Client: The target is a DUF4242 domain-containing protein from Desulfobulbaceae: MAEEKIRFLPYEQAAELVAAIQEEEDIDNPDRHILTVYNHEDRAICWFDFDEVMHDAGITGMSEASRQTVTDYVLHRIPDWVQGK

The starting antibody Fv is: VH: DVQLQESGPSLVKPSQTLSLTCSVTGDSITNRIWSWIRKFPGNRLEYMGYVHYSGRAYYNPSLKSRISITRDTSKNQYYLDLNSVTTEDTATYYCANLGGSYWGQGTLVTVSA VL: DIVLTQSPATLSVTPGNSVSLSCRASQSIYLFLHWYQQKSHESPRLLIKAASTLVSGIPSRFSGSGSGTDFTLSINSVETEDFGMYFCQQTFNLPFTFGGGTKLEIK

Computed backbone of the complex, before any changes:
């Protein structure tokens, strides 16, 4: 059987589900920064490696414009399995 | 039925540290993100910061040199310490969760000589 | 810091009429905009999350709309218990900020 791909929520659903996206330190590795995605119930429903997002989005540093790009990147890549959390 | 209750002094002298406790019942503080918010005279609200359920805190940059938010999971409490207060820190202080569904009653703290 | 500008500062209304309250952000905050009510001597009460999602237990006469920079809280057929302060809040970027508020008062 072919391995099933990760599916993402439609953007509109992701935008309503997510209450905040916060740059935080990884609990297990404080030198690694992550982008933690919180729902409206304060639950961390998923996370992204900060450096990987910056690299994939072509960003070299956080600014007003790059924060918009990061937000768009994250909101288009919320896995659909988060709805069972 | 999550409930939050602020406690601490109602009067603090300038240059002292304002210390408040938020007691949480009905949920473990390790399950949510907990915040301190204050309302100044004149109805201006200011978000002060939050404590992550790992115990790390993230602060409003305007308060960064003076603020500490900590917790004690065994008491199911989290705390605000605000150093070197002035009369401009007079406000009603609220504890709340990040999502904003649960708030304490608020406690008025007056900073006066 | 992201500035949220609420207008009008005060809105006088006769119960039974409908009103709209404005919140404008200094930059796009997507849907990271939430509405609170605060009556005298009470804690803030969350009404609307994510610009338009009504919180469970909040009367259906409350609704929210908008995205990006321009947001509206609407109250259809205002009731006497609705008078008080209304605040918008953004959670797009730390520090999270609040608007200056709109006071809804009886005409």
């Amino acid at each position: 059987m072919a391995e099933e791909k990760i599916r993402f929520l439609p953007y509109e659903q992701a935008a309503e589900l997510v209450a905040a996206i916060q740059e935080e330190e990884d609990i297990d590795n404080p030198d690694r920064h992550i982008l933690t995605v919180y729902n409206h119930e304060d639950r961390a429903i998923c996370w992204f490696d900060f450096d990987e997002v910056m690299h994939d989005a072509g960003i070299t540093g956080m600014s007003e414009a790059s924060r918009q790009t990061v937000t768009d990147y994250v909101l288009h890549r919320i896995p659909d399995w988060v709805q069972g959390k | 039925d999550v409930q939050l209750q602020e406690s601490g002094p109602s009067l603090v002298k300038p240059s002292q540290t304002l210390s408040l406790t938020c007691s949480v019942t009905g949920d473990s503080i390790t399950n949510r993100i907990w915040s301190w918010i204050r309302k100044f005279p004149g109805n201006r609200l200011e978000y002060m910061g939050y404590v992550h359920y790992s115990g790390r805190a993230y602060y409003n940059p305007s308060l960064k040199s003076r603020i500490s938010i900590t917790r004690d999971t065994s008491k199911n409490q989290y705390y605000l310490d605000l150093n070197s207060v002035t009369t401009e820190d007079t406000a009603t202080y609220y504890c709340a969760n990040l999502g904003g569904s649960y708030w304490g009653q608020g406690t008025l703290v007056t900073v006066s000589a | 810091d992201i500035v949220l500008t609420q207008s009008p500062a005060t809105l006088s209304v006769t119960p039974g009429n409908s009103v709209s309250l404005s919140c404008r952000a200094s930059q796009s905050i997507y849907l990271f905009l939430h509405w609170y009510q605060q009556k005298s001597h009470e804690s803030p009460r969350l009404l609307i999350k994510a610009a338009s999602t009504l919180v469970s237990g909040i009367p259906s006469r409350f609704s929210g709309s908008g995205s990006g920079t321009d947001f509206t809280l609407s109250i259809n057929s205002v009731e006497t218990e609705d008078f008080g302060m209304y605040f918008c809040q953004q959670t797009f970027n730390l520090p999270f900020t609040f608007g200056g508020g709109t006071k809804l008062e009886i005409k």

Where do they meet?

Consultant: The site spans target strands carrying Ala19, Gln22 and Tyr38, a loop with acidic Glu41 and Asp42, and helices bearing Ala15, Glu16 and Arg67. Numbering is sequential along each chain; residues marked VH or VL are the antibody's, and the rest are the target's. All structures and binding outcomes here are computer predictions, not measurements.

Client: What happens with VH Tyr50→Trp + VL Leu31→Val?

Consultant: It scores far below the starting design. Originally VH Tyr50 hydrogen-bonds to Glu24, and VL Leu31 rests against Ala15. Tryptophan lacks the hydroxyl and valine is shorter, but no reliable complex emerges to show which matters. Both mutations are dropped.

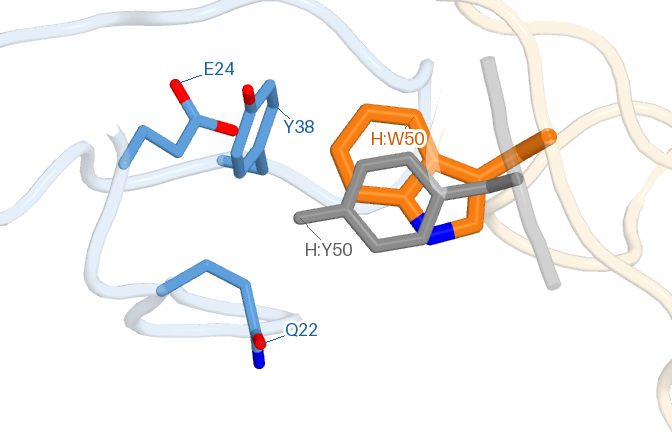
VH Tyr50→Trp near Gln22, Glu24 and Tyr38, with the old side chain gray, the new one orange and target residues blue. Throughout, dashed lines are the polar contacts of just the one model drawn; only those that persist from model to model count as bonds in the text.

Client: And VL Leu31→Ile alone?

Consultant: Predicted affinity decreases sharply, so leucine stays. The model cannot place this variant with confidence. Isoleucine, like valine, branches next to the backbone, which may fit poorly beside Ala15.

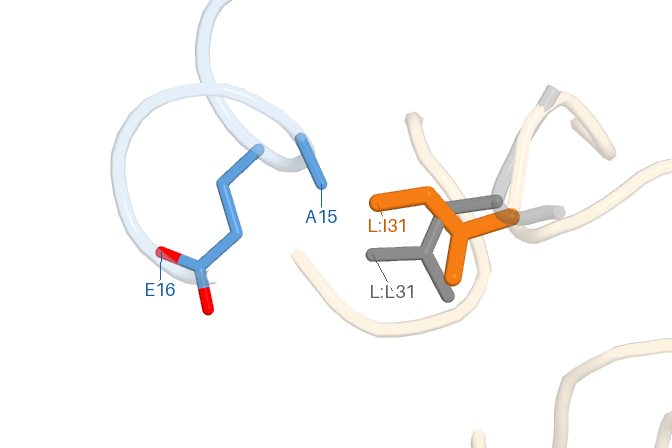
VL Leu31→Ile near Ala15 and Glu16.

Client: What about VH Arg32→Phe + VL Phe96→Leu?

Consultant: This also scores far below the start and is discarded. VH Arg32 forms salt bridges with Glu41 and Asp42, while VL Phe96 lies against Gln22. The mutations remove a charge and shrink a packing surface, but without a dependable structure or separate trials, the cause is open.

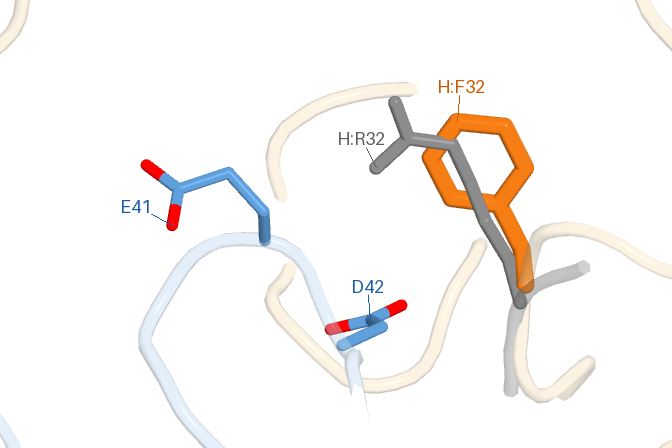
VH Arg32→Phe near Glu41 and Asp42.

Client: How does VH Ser101→Lys + VL Asn93→Asp fare?

Consultant: Predicted affinity increases, making this the working design. VL Asn93 hydrogen-bonds to Arg67; aspartate, similar in shape but negative, forms a salt bridge instead. Neither residue at VH 101 touches the target consistently. The new charge pair is a plausible explanation, though the mutations are not separated.

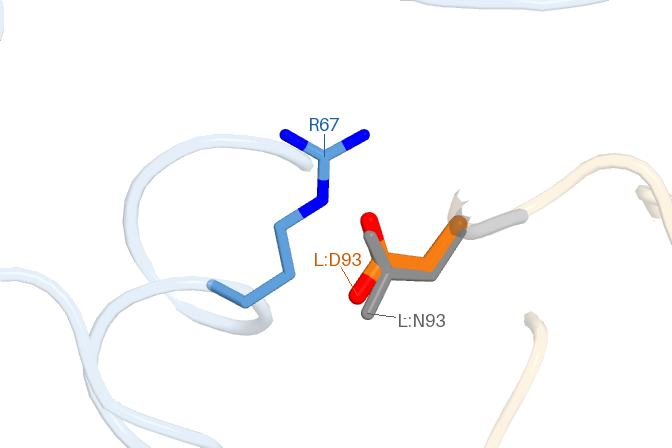
VL Asn93→Asp beside Arg67.

Client: What does VH Gly99→Met do?

Consultant: It scores above the working design and is kept. Glycine offers only a backbone hydrogen bond to Asp42. Methionine retains that and lays its flexible, nonpolar side chain against Ala19 and His40, probably filling unused space. The backbones of VH Ile33 and VH Leu98 also gain bonds to Asp42.

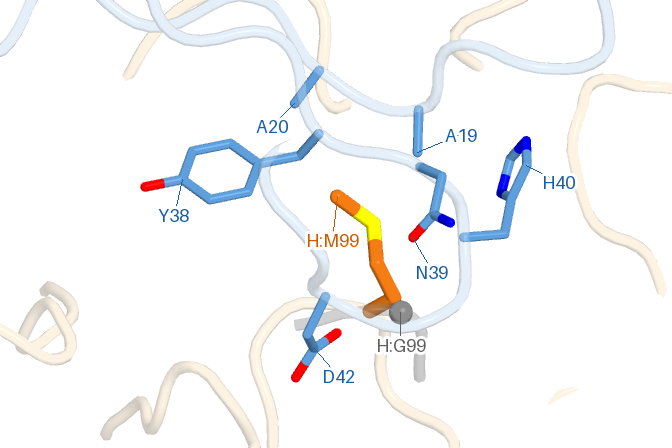
VH Gly99→Met among Ala19, Ala20, Tyr38, Asn39, His40 and Asp42.

Client: And VH Leu98→Trp + VL Thr53→Lys + VL Phe92→Tyr?

Consultant: Predicted affinity increases, and all three enter the working design. At VH 98, leucine packs against Tyr38, whereas tryptophan's broad ring system also covers Ala20, Gln22 and Asp42. VL Lys53 makes a salt bridge to Glu16, where threonine has no lasting contact. VL Tyr92 sits against Arg67 and Thr71 much as phenylalanine does. Elsewhere, VH Lys101 now pairs with Glu41. This trial cannot apportion the credit.

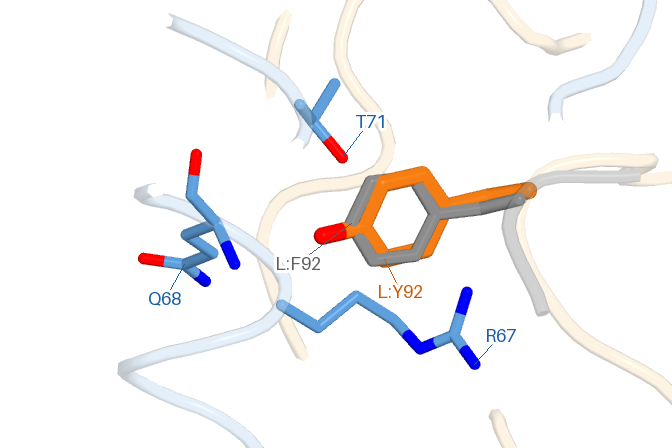
VL Phe92→Tyr near Arg67, Gln68 and Thr71.

Client: What comes of VL Leu31→Gln + VL Asp93→Tyr?

Consultant: It scores level with the working design, so neither is adopted. Glutamine keeps leucine's contact with Ala15 and adds a hydrogen bond to its backbone; like leucine, it is unbranched near its own backbone. Tyrosine trades the Arg67 salt bridge for a hydrogen bond. That charge pair seems replaceable, unless the two effects cancel.

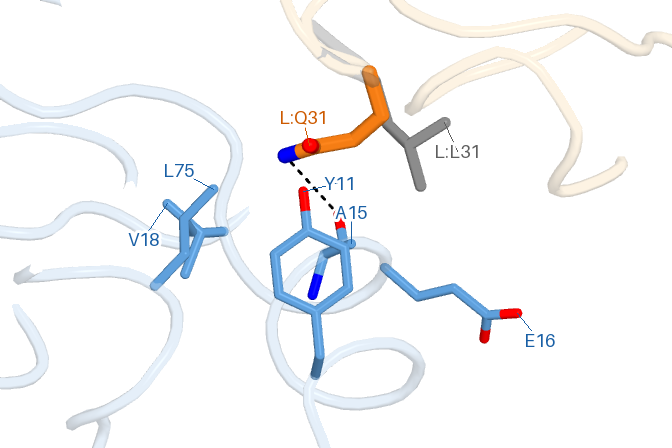
VL Leu31→Gln near Tyr11, Ala15, Glu16, Val18 and Leu75.

Client: And VL Lys53→Ser?

Consultant: Predicted affinity is essentially unchanged, and lysine stays. Serine hardly reaches Glu16, so the salt bridge and packing disappear at little cost. Perhaps water competes for these charges, leaving their pairing worth little.

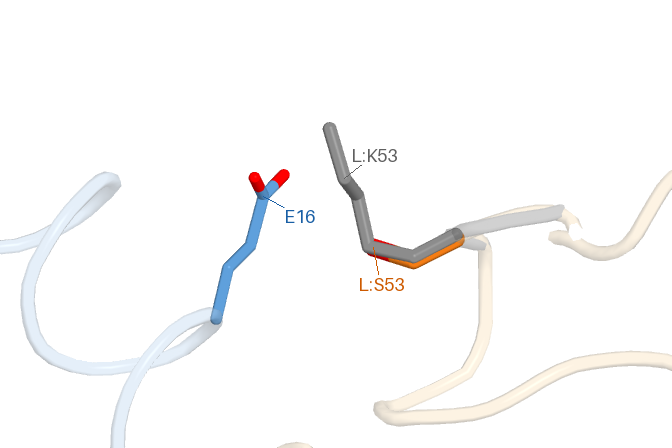
VL Lys53→Ser beside Glu16.

Client: What about VH Trp98→Ile?

Consultant: That scores far below the working design and is rejected. Isoleucine touches only Asp42, giving up Ala20, Gln22, Tyr38 and the backbone hydrogen bond. VH Arg32 also loses Glu41. This isolates the position and suggests that broad coverage of the strands matters, though isoleucine's branching may hurt too.

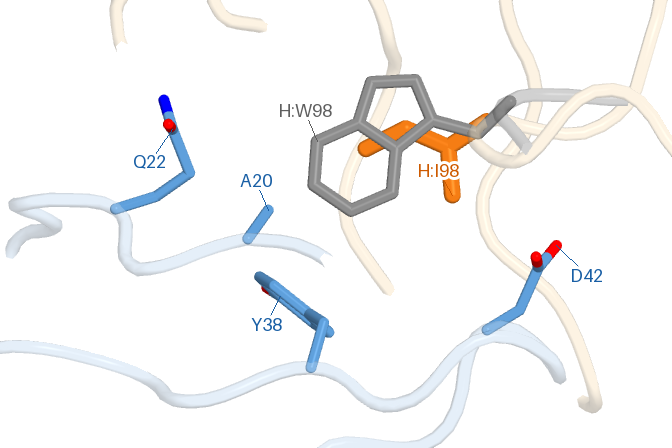
VH Trp98→Ile near Ala20, Gln22, Tyr38 and Asp42.

Client: How about VH Asn97→Ile + VL Phe32→Asp + VL Asp93→Lys?

Consultant: Predicted affinity decreases steeply, and none is kept. No credible arrangement is found, so explanations are inferences. Isoleucine cannot make VH Asn97's side-chain hydrogen bond to Asp42. Aspartate puts a charge where VL Phe32 covers the nonpolar stretch from Val18 to Ile21. Lysine brings a like charge toward Arg67. Any of these could be responsible.

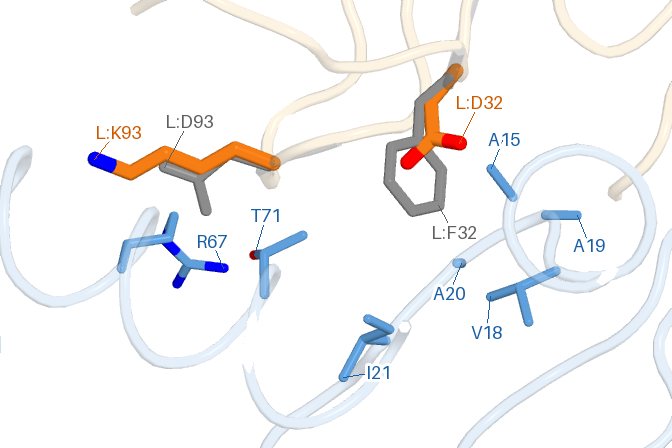
VL Phe32→Asp + VL Asp93→Lys, overlaid on the earlier design's pose, near Ala15, Val18 to Ile21, Arg67 and Thr71.

Client: And VL Ser28→Gly + VL Phe32→Leu?

Consultant: The pair scores about even with the working design, which stands. Serine and glycine both merely graze Gln68. Leucine keeps only Ala19 from phenylalanine's patch, while VL Tyr30 picks up Leu75. A smaller nonpolar side chain can apparently serve here.

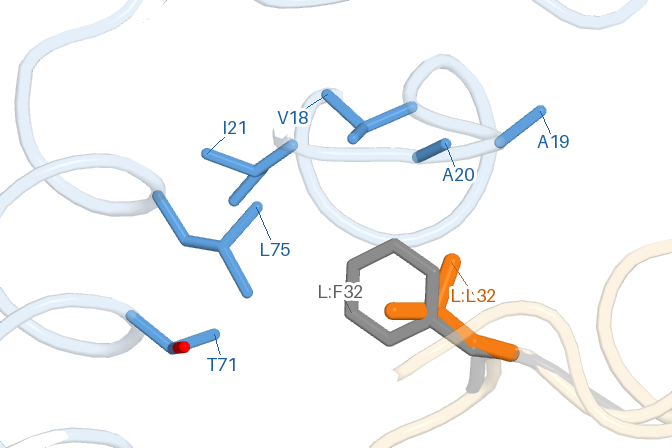
VL Phe32→Leu near Val18 to Ile21, Thr71 and Leu75.

Client: What does VH Tyr53→Phe give?

Consultant: Little change in predicted affinity, so tyrosine remains. Removing the hydroxyl loses a hydrogen bond to the Ala44 backbone, and the ring settles against Tyr38, possibly compensating.

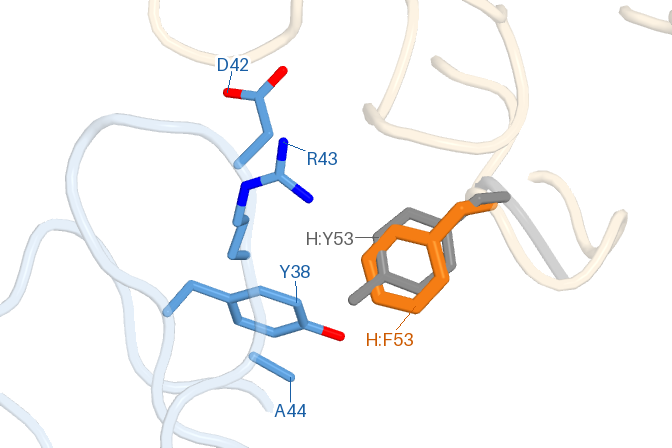
VH Tyr53→Phe near Tyr38, Asp42, Arg43 and Ala44.

Client: And VL Ser28→Tyr?

Consultant: Predicted affinity holds steady, and serine is retained. Tyrosine packs against Gln68, which serine only brushes, yet brings no clear benefit. With glycine also tolerated, this position looks peripheral.

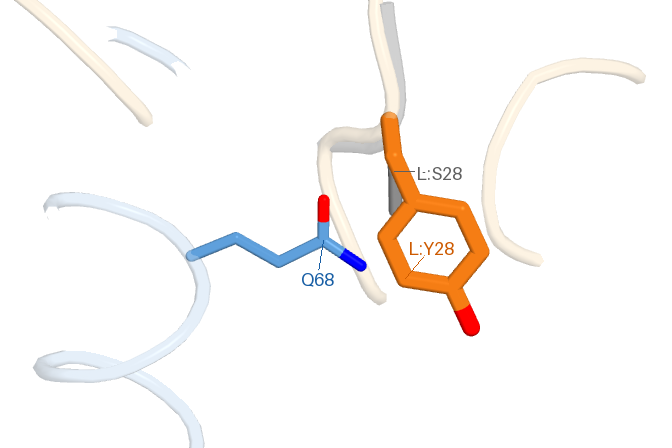
VL Ser28→Tyr beside Gln68.

Client: What about VH Ile33→Glu + VL Phe32→Val + VL Ala50→Asn?

Consultant: It scores far below the working design and is set aside, with no trustworthy structure to inspect. VH Ile33 sits against Tyr38 and Asp42, where glutamate might be repelled. Valine may be too short for VL Phe32's patch, and asparagine may crowd VL Ala50's contact with Glu16. Their individual effects are unknown.

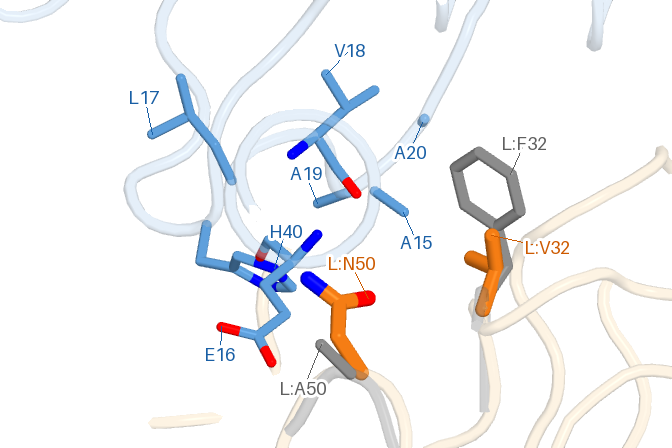
VL Phe32→Val + VL Ala50→Asn, overlaid on the earlier design's pose, near Ala15 to Ala20 and His40.

Client: And VH Arg32→Phe by itself?

Consultant: It scores on a par with the working design, so arginine stays. Phenylalanine loses the salt bridge and backbone bond to Glu41 but still packs against Asp42. This points to VL Phe96→Leu as the trouble in the earlier pairing, although the surrounding design has since changed.

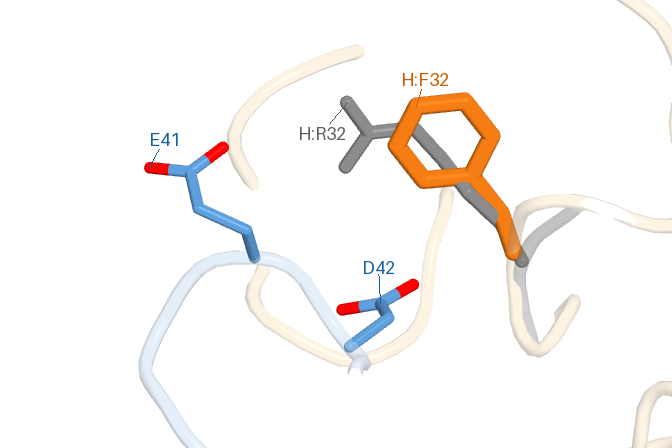
VH Arg32→Phe alone, near Glu41 and Asp42.

Client: Which design comes out best?

Consultant: The one carrying VH Leu98→Trp + VH Gly99→Met + VH Ser101→Lys + VL Thr53→Lys + VL Phe92→Tyr + VL Asn93→Asp. It scores far above the start, with a confidently predicted interface.

Its sequence is: VH: DVQLQESGPSLVKPSQTLSLTCSVTGDSITNRIWSWIRKFPGNRLEYMGYVHYSGRAYYNPSLKSRISITRDTSKNQYYLDLNSVTTEDTATYYCANWMGKYWGQGTLVTVSA VL: DIVLTQSPATLSVTPGNSVSLSCRASQSIYLFLHWYQQKSHESPRLLIKAASKLVSGIPSRFSGSGSGTDFTLSINSVETEDFGMYFCQQTYDLPFTFGGGTKLEIK

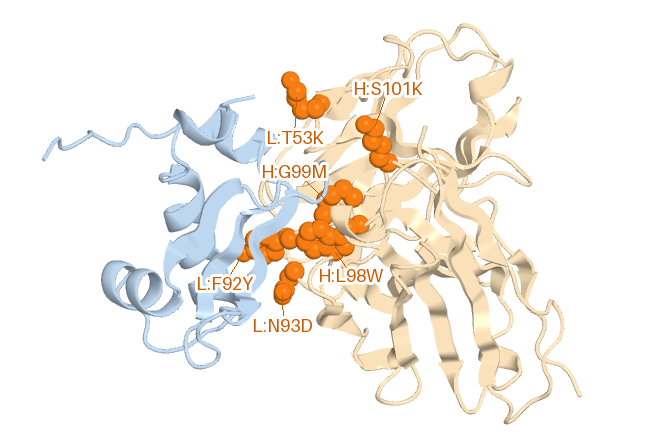
The final complex, with the target pale blue, the antibody pale orange and side chains differing from the start as orange spheres.

Client: So what does this target want from a binder?

Consultant: The predictions most clearly favor packing from the third VH loop: tryptophan at VH 98 across Ala20, Gln22 and Tyr38, and methionine at VH 99 against Ala19 and His40. Their backbones hydrogen-bond to Asp42, as do VH Ile33 and VH Asn97.

Less firmly, they favor phenylalanine or leucine at VL 32, leucine or glutamine at VL 31, phenylalanine at VL 96, and aspartate or tyrosine at VL 93, facing Arg67. The salt bridges from VH 32 and VL 53 each appear dispensable, and VL 28 is permissive.

The predictions argue against isoleucine at VH 98 or VL 31. From combined mutations only, they also caution against like charges facing Asp42 or Arg67, and against a charged or short side chain over Val18 to Ile21.